Designing a minibinder against a bacterial DUF302 protein

The target is a bacterial protein containing a DUF302 domain, and the sequence used here may be just one domain of it. The binding site is a largely hydrophobic patch of strands, flanked by helices and loops.

Target: MRMEHDRYVLRQRTSDDPGTADARIRDALAAEGFGVLTEIDVTATLKTKLDVEVPPYTILGACKPAYAHEAIGIDPAIGGLLPCNVVVRAHPDGGSEFIAIDPGAMMGLTGVAELDEVAAAVRGELSRALEAAASQ

Starting binder, 89 residues: SSDSEEEEEEDRQNAAKLLQFFMKIMEEEGMSEEAQQVIRDIYEDVKNGGPIEDILRRFYNFYQREDLSDELEGLYIQIMPFFLKALNN

Computed backbone of the complex, before any changes:
């Protein structure tokens, strides 16, 4: 069993179409105190800029200011580089999928152990948001 | 929101840092030298202020590989927004 590598991303399937899933993840992130500061429509951008067709795929840049402030206080050069991006995509087998990088895995790559506690808190809140967005 | 040159440079530096982690993981996973060279070339072009559309195309094409680990996929999700944001400026 691949324990640690299987935990480098948080994944959650939903039966909702991508548009409905997008609305629900935004509500779930807000309920956990995250603001969505950026939104990138990858599908539209790749079509426009590269003339490539891809299924619906959006990246939401989610941020909780208290965690960002704490991370920057620990390491101004590193903590601010790790925003909480959440992907909303059409799944090949139907419905949609939410994908986020595990903040603890990312922080482990930096070698800054003081970020581990912040990362664990963010991971817990992201996991709850993804699960809530998938519930009816 | 007008100093787009300074903002673009900051985004390039952030993307370069994440690409360093990407390359480290590729090496640890034993990916082929050819694969590692693609990312090294992207990294150097990011650092040297290369054209973002060309960088995005090469990075997107790399992402189409069937052998990307969850670690590399997670970093991809963190890196792509910097390139996509730069194109929209």
């Amino acid at each position: 069993m691949r324990m640690e590598h299987d935990r480098y991303v948080l994944r959650q399937r939903t039966s909702d179409d991508p548009g409905t899933a997008d609305a629900r993840i935004r509500d779930a992130l807000a309920a956990e105190g995250f603001g969505v500061l950026t939104e990138i429509d990858v599908t539209a951008t790749l079509k426009t800029k590269l003339d490539v067709e891809v299924p619906p795929y959006t990246i939401l840049g989610a941020c909780k200011p208290a965690y960002a402030h704490e991370a920057i206080g620990i390491d101004p050069a590193i903590g601010g580089l790790l925003p909480c991006n959440v992907v909303v995509r059409a799944h090949p087998d139907g419905g949609s999928e939410f994908i986020a990088i595990d903040p603890g895995a990312m922080m482990g790559l930096t070698g800054v152990a003081e970020l581990d506690e912040v990362a664990a808190a963010v991971r817990g809140e992201l996991s709850r948001a993804l699960e809530a967005a998938a519930s009816q | 929101s007008s100093d787009s040159e300074e903002e673009e440079e900051e985004d390039r530096q952030n993307a370069a840092k994440l690409l360093q982690f990407f390359m480290k993981i590729m090496e640890e996973e034993g990916m082929s030298e050819e694969a590692q060279q693609v990312i090294r070339d992207i990294y150097e072009d990011v650092k040297n202020g290369g054209p973002i559309e060309d960088i995005l195309r090469r990075f997107y094409n790399f992402y189409q590989r069937e052998d990307l680990s969850d670690e590399l996929e997670g970093l991809y999700i963190q890196i792509m927004p910097f390139f996509l944001k730069a194109l929209n400026n």

Binder helix 4 initially lies across the target's strands, touching I40, I59, N85, V87 and I99. Helix 1 meets target M106 and L109, while helix 3 meets target L46, L50, V52 and V54. All structures and changes in binding described here are predictions, not measurements. Each variant is built on the best design so far and compared with it, and substitutions always refer to the binder.

1. N14F replaces a helix 1 asparagine that only grazes target L81. What this variant does to predicted binding is reduce it. The new ring packs against target G80 and L81, so the contacts alone don't explain the loss. The substitution is dropped.

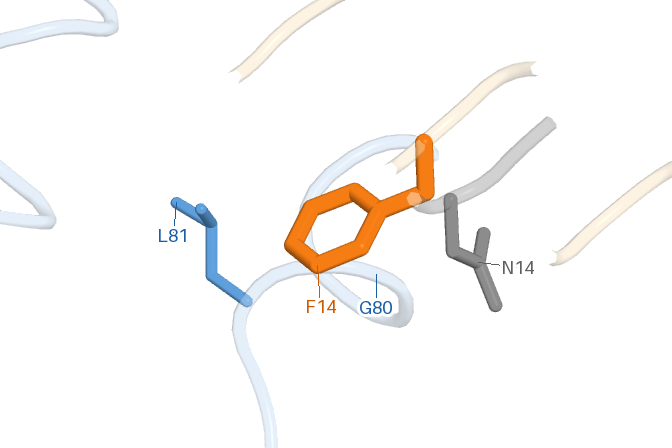
N14F near target G80 and L81, with the old side chain in gray, the new one in orange and target residues in blue. Only one of the repeated predictions is pictured each time, with dashes for its possible hydrogen bonds; the text follows the consensus of the predictions, so the two can differ.

2. N14Y puts tyrosine in place of the same asparagine beside target L81. The effect on predicted binding is negative. Tyrosine rests on target G80, but with both aromatics faring worse, this spot seems poorly suited to a large ring. N14 stays.

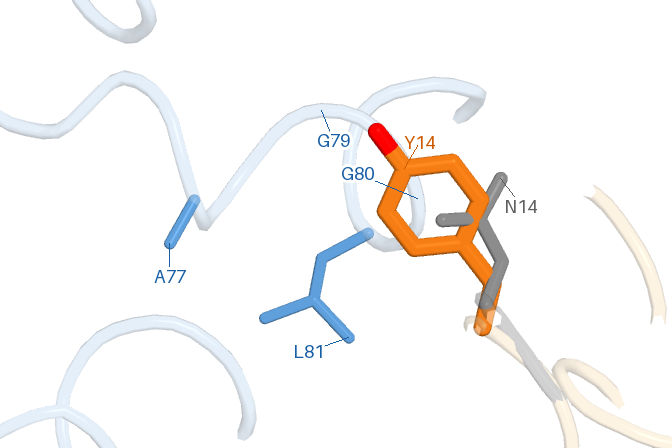
N14Y with target A77, G79, G80 and L81.

3. G74V/M80L/N88Y changes helix 4 residues that make only light contact: G74 with target V9 and I101, M80 with target I59, and N88 with target T45 and K49. With these included, the binder is expected to badly underperform the starting design. No reliable bound arrangement emerges, and the damage can't be assigned to any one substitution. None is kept.

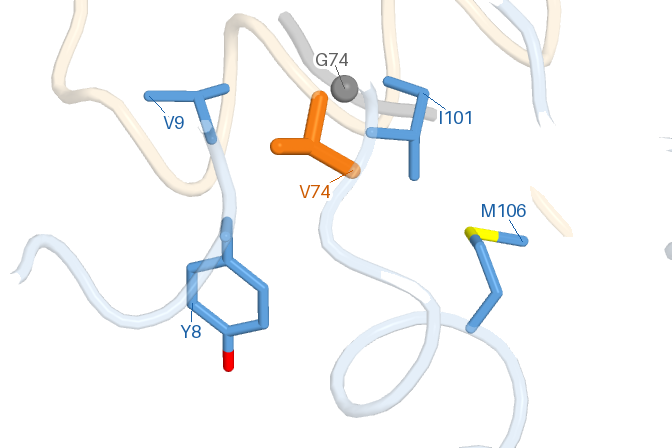
G74V with target Y8, V9, I101 and M106.

4. K17Y swaps a helix 1 lysine that brushes target A77. What it does to predicted binding is essentially nothing. The tyrosine packs on target L81, but that extra contact apparently brings no net benefit, and K17 remains.

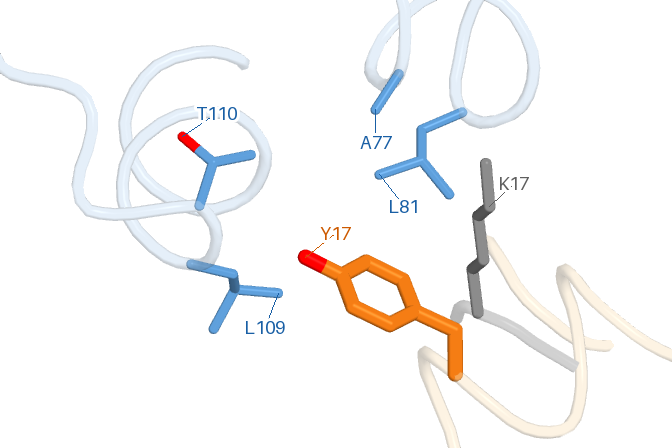
K17Y with target A77, L81, L109 and T110.

5. R57D changes a helix 3 arginine that lies against target L50. The computed effect on binding is negative. Aspartate hardly reaches the leucine. Arginine has a long hydrocarbon stem beneath its charged tip, and losing that packing surface is a likely cost, so the arginine stays.

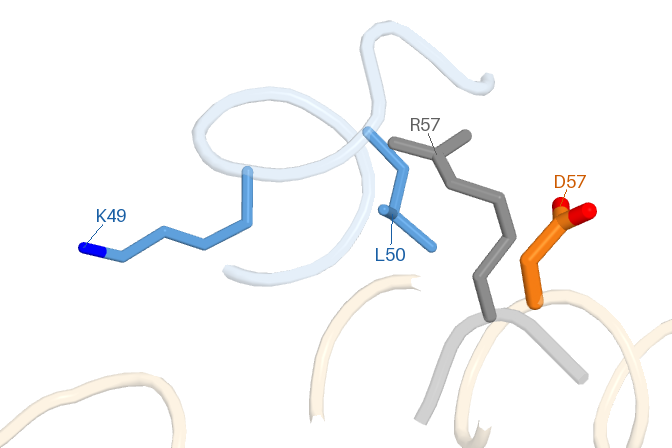
R57D with target K49 and L50.

6. R57E replaces that same arginine on target L50 with the longer acid. As long as it is included, the binder is predicted to trail the starting design. Glutamate also makes only slight contact with L50. Both acids shorten the side chain and reverse its charge, so either factor could matter, and neither substitution is kept.

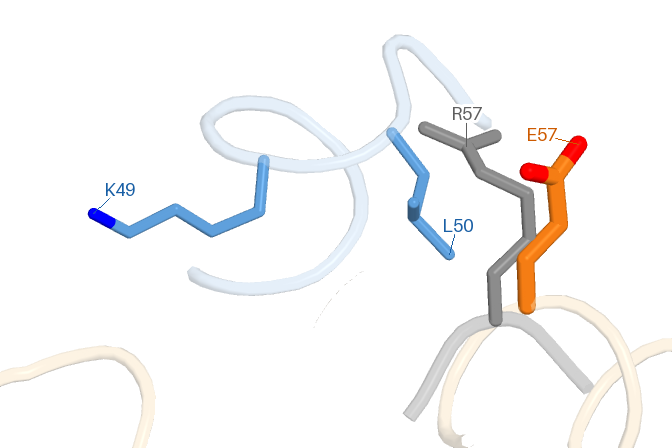
R57E with target K49 and L50.

7. I77K alters a helix 4 isoleucine that packs on target V87 and I99 and has a backbone-mediated hydrogen bond with target N85. This variant sharply reduces predicted binding, and its position on the target becomes uncertain. Lysine would bring a charge onto a hydrophobic strand surface, where giving up its surrounding water is probably too costly. I77 stays.

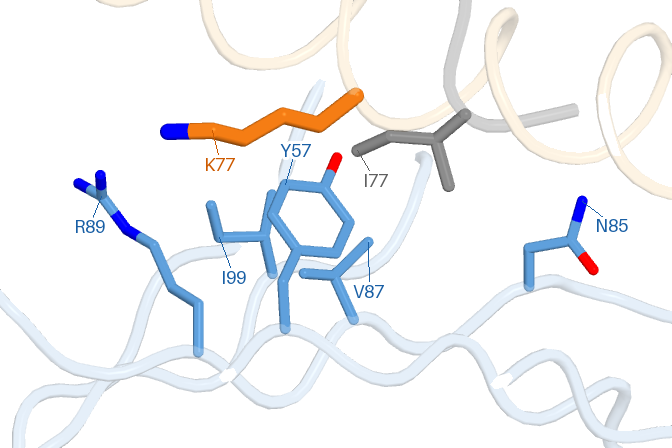
I77K with target Y57, N85, V87, R89 and I99.

8. G74W puts the largest side chain on a helix 4 glycine that only skims target V9 and I101. The effect on predicted binding is positive. Tryptophan packs against target Y8 and I101, plausibly covering hydrophobic surface that glycine leaves open.

The binder also shifts. Its I25 reaches target M106, and its E29 gains a salt bridge and a backbone hydrogen bond with target R7. Meanwhile binder Y60 leaves target L46, and binder Q78 loses its contacts with target P83 and M106. The gain may therefore reflect both the ring and the repositioning. G74W is carried forward.

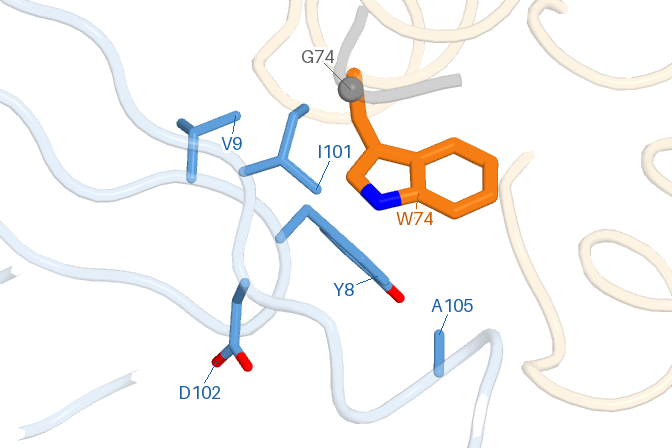
G74W with target Y8, V9, I101, D102 and A105.

9. E71L replaces a helix 4 glutamate that now simply packs on target Y8. With it included, the binder is expected to outbind the G74W design. Leucine keeps that contact and is probably a better partner for an aromatic face, since it has no charge to bury. Binder I25 moves from target M106 to Y8, and binder E73 gains a hydrogen bond to target Y57 and packing on I99, although binder E29 lets go of target R7. E71L joins G74W in the best design so far.

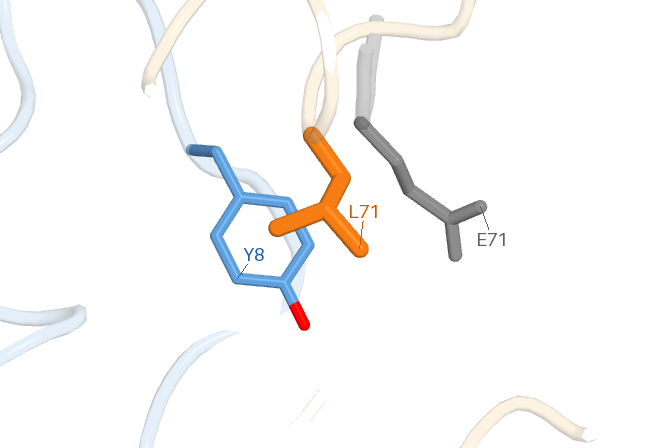
E71L beside target Y8.

10. P81A removes a helix 4 proline that sits on target I40 and I59. What this does to predicted binding is greatly reduce it, leaving no dependable model of the complex. Proline offers a compact nonpolar ring and also tends to bend a helix, so alanine may change both the packing and the shape of helix 4. The proline is retained.

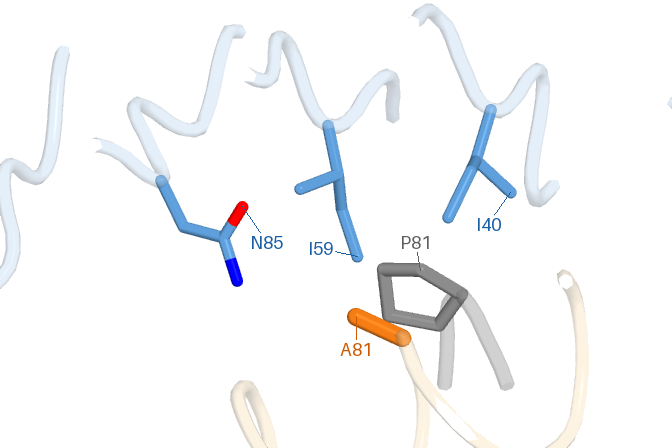
P81A with target I40, I59 and N85.

11. L18G/D70E/P81A combines that proline substitution with changes to L18, which grazes target M106, and D70, which packs on target V9 and forms a salt bridge with target R11. The modelled effect on binding is negative.

This time the binder does settle, in a shifted position. Its G18 has no lasting contact, E70 only brushes target D6, R7 and Y8, and A81 only brushes target I40, I59 and N85. Binder F82 picks up target G80, but contacts with target M106, Y8 and Y57 are lost elsewhere. Alanine at 81 thus allows docking in this background, though with little packing. The individual effects can't be separated, and the set is dropped.

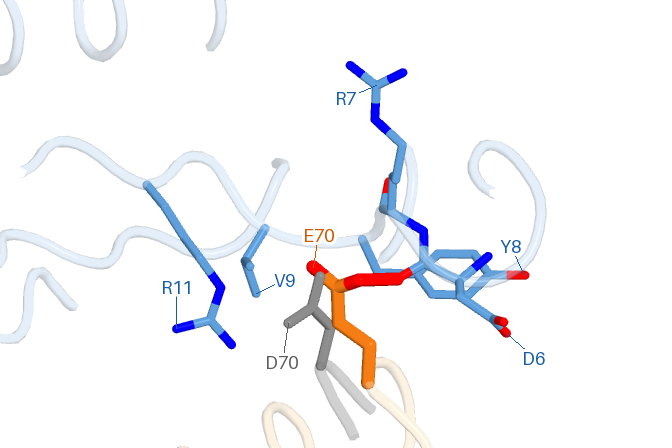
D70E with target D6, R7, Y8, V9 and R11.

12. F83L changes a helix 4 residue with no consistent target contact. The binder is predicted to track the best design so far closely. Leucine makes no steady contact either, which probably explains the indifference, although a backbone hydrogen bond between binder L87 and target K49 disappears. F83 stays.

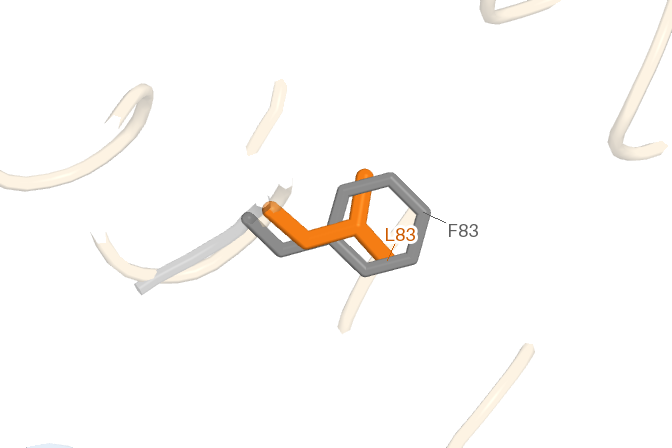
F83L, with no target residue close enough to be drawn.

13. Y60R replaces the helix 3 tyrosine that packs on target L46, V52 and V54. This variant cuts predicted binding severely, and no convincing complex is found. A broad ring suits that cluster of aliphatic side chains, whereas a flexible, charged arginine is presumably a poor match. Y60 is kept.

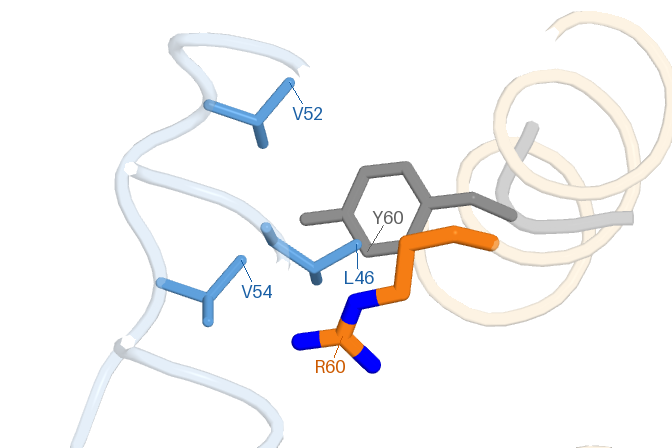
Y60R with target L46, V52 and V54.

14. F21L/D70E/L84I changes F21, which lies on target M106; D70, which contacts target V9 and pairs with R11; and L84, which covers target I40, V42 and T45. The effect on predicted binding is positive.

Binder L21 now packs on target L109, and I84 keeps the same partners as the leucine. E70 gives up the salt bridge and lies against target D6 and Y8, despite sharing D6's negative charge. Elsewhere, binder E29 regains its salt bridge with target R7 and binder K85 reaches target I40, while some contacts with target Y8, Y57 and N85 lapse. A better overall fit is plausible, but no single substitution can take the credit. All three are carried forward.

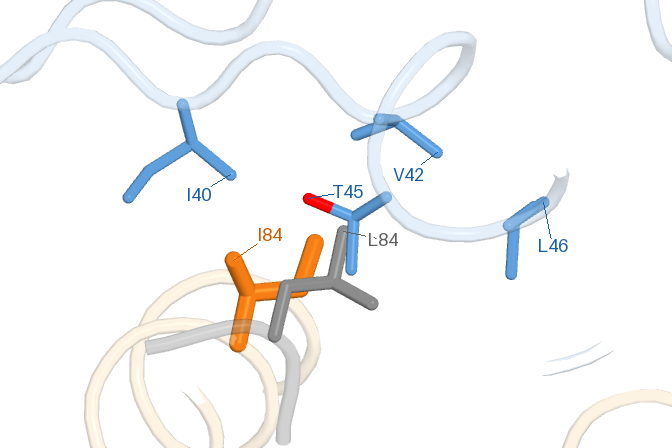
L84I with target I40, V42, T45 and L46.

15. L18N replaces a helix 1 leucine that now packs on target L81. As long as it is included, the binder is expected to underperform the best design so far. Asparagine only skims target G80 and L81. The loss of leucine-to-leucine packing probably outweighs a restored backbone hydrogen bond between binder L87 and target K49. L18 stays.

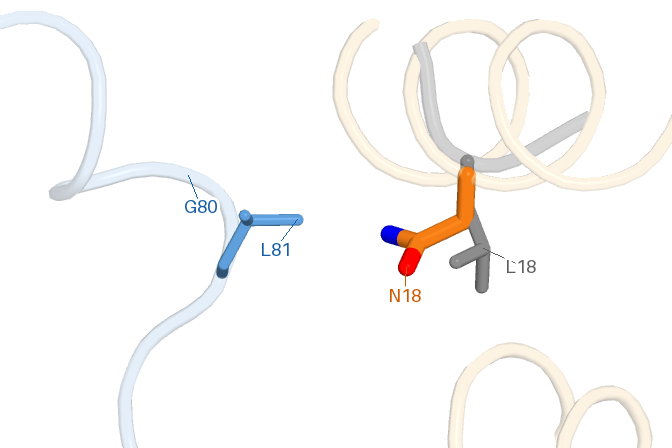
L18N with target G80 and L81.

16. D11Y/W74G/N88L changes D11, which has no steady contact; W74, which now packs on target Y8, I101 and M106; and N88, which grazes target T45 and K49. Together they greatly reduce predicted binding.

Binder Y11 still contacts nothing consistently, L88 remains a glancing contact, and G74 hardly touches target V9 and I101. Binder E29 loses target R7 and Y8, and binder Y76 loses target Y57, despite some gains at binder L56 and Q78. Given variant 8, removing the tryptophan is the likeliest cause, though the other substitutions may contribute. The set is dropped.

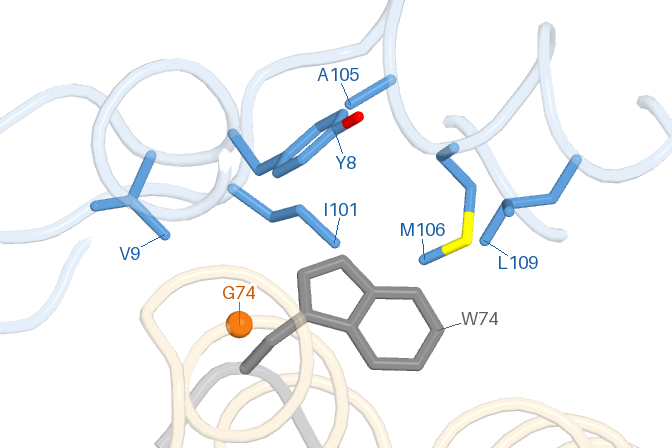
W74G with target Y8, V9, I101, A105, M106 and L109.

17. I25W/L71F/M80Y puts aromatics in place of I25, which packs on target L109; L71, which packs on target Y8; and M80, which lightly touches target V42, L46 and I59. The computed effect on binding is strongly negative, with no trustworthy placement of the binder. The added bulk may overcrowd the interface, but which ring is responsible is unknown. None is kept.

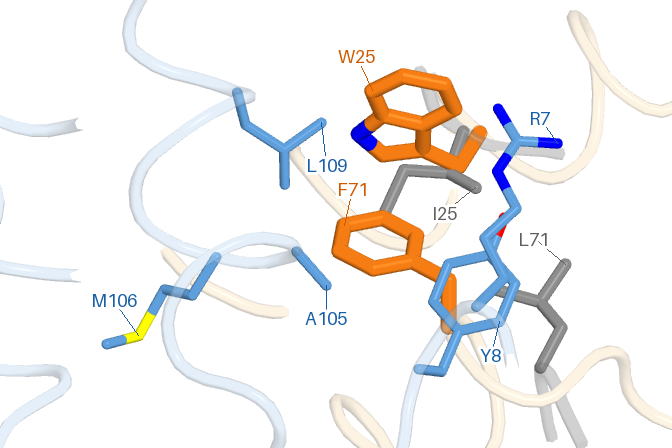
I25W and L71F laid onto the earlier design's pose, with target R7, Y8, A105, M106 and L109.

18. Q78E adds a charge to a helix 4 residue that hydrogen bonds to target N85 and packs on target I101. With it, the binder is predicted to fall behind the best design so far.

Glutamate keeps both contacts, so the cost may lie in burying a carboxylate where a neutral amide sat. Binder helix 1 also loses contacts with target G80, L81 and Y8, while binder L56, W74 and L87 gain contacts with target L46, A105 and K49, respectively. Q78 stays.

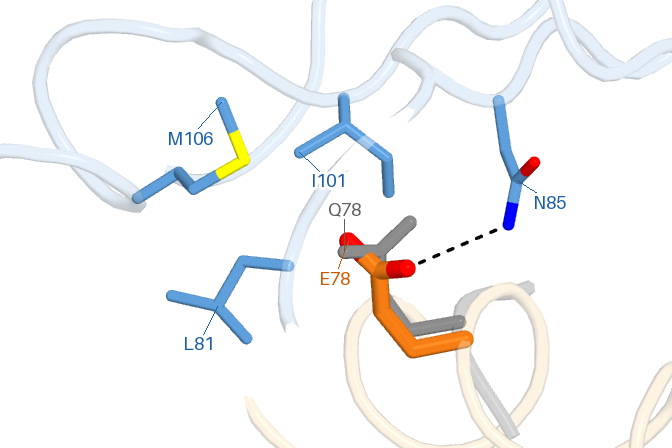
Q78E with target L81, N85, I101 and M106.

19. E29D/Q78E/L87R again changes the glutamine on target N85 and I101. It also shortens E29, which forms a salt bridge with target R7 and a hydrogen bond with target Y8, and replaces L87, which packs on target K49. The variant reduces predicted binding drastically, and no bound arrangement is well supported.

Q78E alone is less damaging, so the other substitutions probably add to the loss. Aspartate might fall short of target R7, and arginine might be repelled by target K49, but neither is tested separately. The set is dropped.

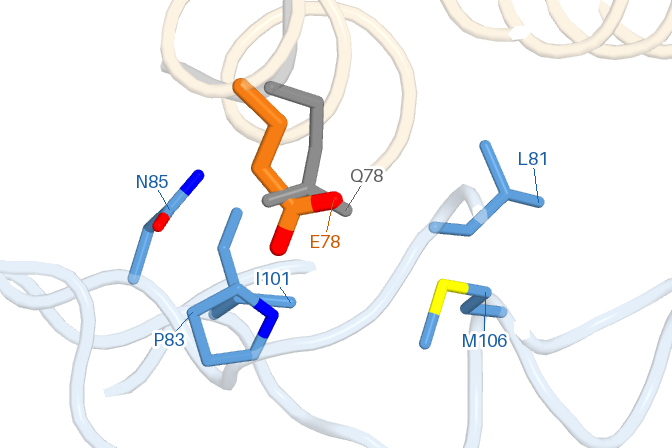
Q78E laid onto the earlier design's pose, with target L81, P83, N85, I101 and M106.

The best design overall is variant 14, carrying F21L/D70E/E71L/G74W/L84I. It is predicted to bind far better than the starting design, and its interface is modelled with confidence.

Final binder: SSDSEEEEEEDRQNAAKLLQLFMKIMEEEGMSEEAQQVIRDIYEDVKNGGPIEDILRRFYNFYQREDLSELLEWLYIQIMPFFIKALNN

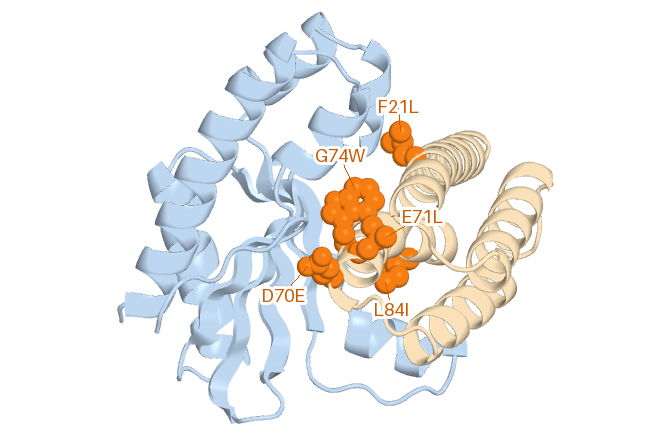
The whole final complex, with the target in pale blue, the binder in pale orange and side chains that differ from the start as orange spheres.

For this target, the predictions favor a mostly hydrophobic binder helix 4 laid across the strands. They favor isoleucine at 77 on target V87, I99 and I101, proline at 81 on target I40 and I59, and a large aromatic at 74 against target Y8, I101 and M106. Leucine suits binder position 71 beside target Y8, and neutral glutamine suits 78 at target N85.

On the flanks, they favor tyrosine at binder position 60 on target L46 and V52, arginine's long side chain at 57 on target L50, and leucine at 18 on target L81. Binder L21, I25 and I84 add aliphatic packing and E29 pairs with target R7, but these residues, like E70, are only ever changed in combination, so their individual value is less certain.

The predictions argue against positive charge at binder positions 60 and 77, acids at 57 and 78, alanine at 81 and asparagine at 18. Extra bulk pays off selectively: the ring at 74 improves predicted binding, while rings at 14 lower it and one at 17 makes no real difference.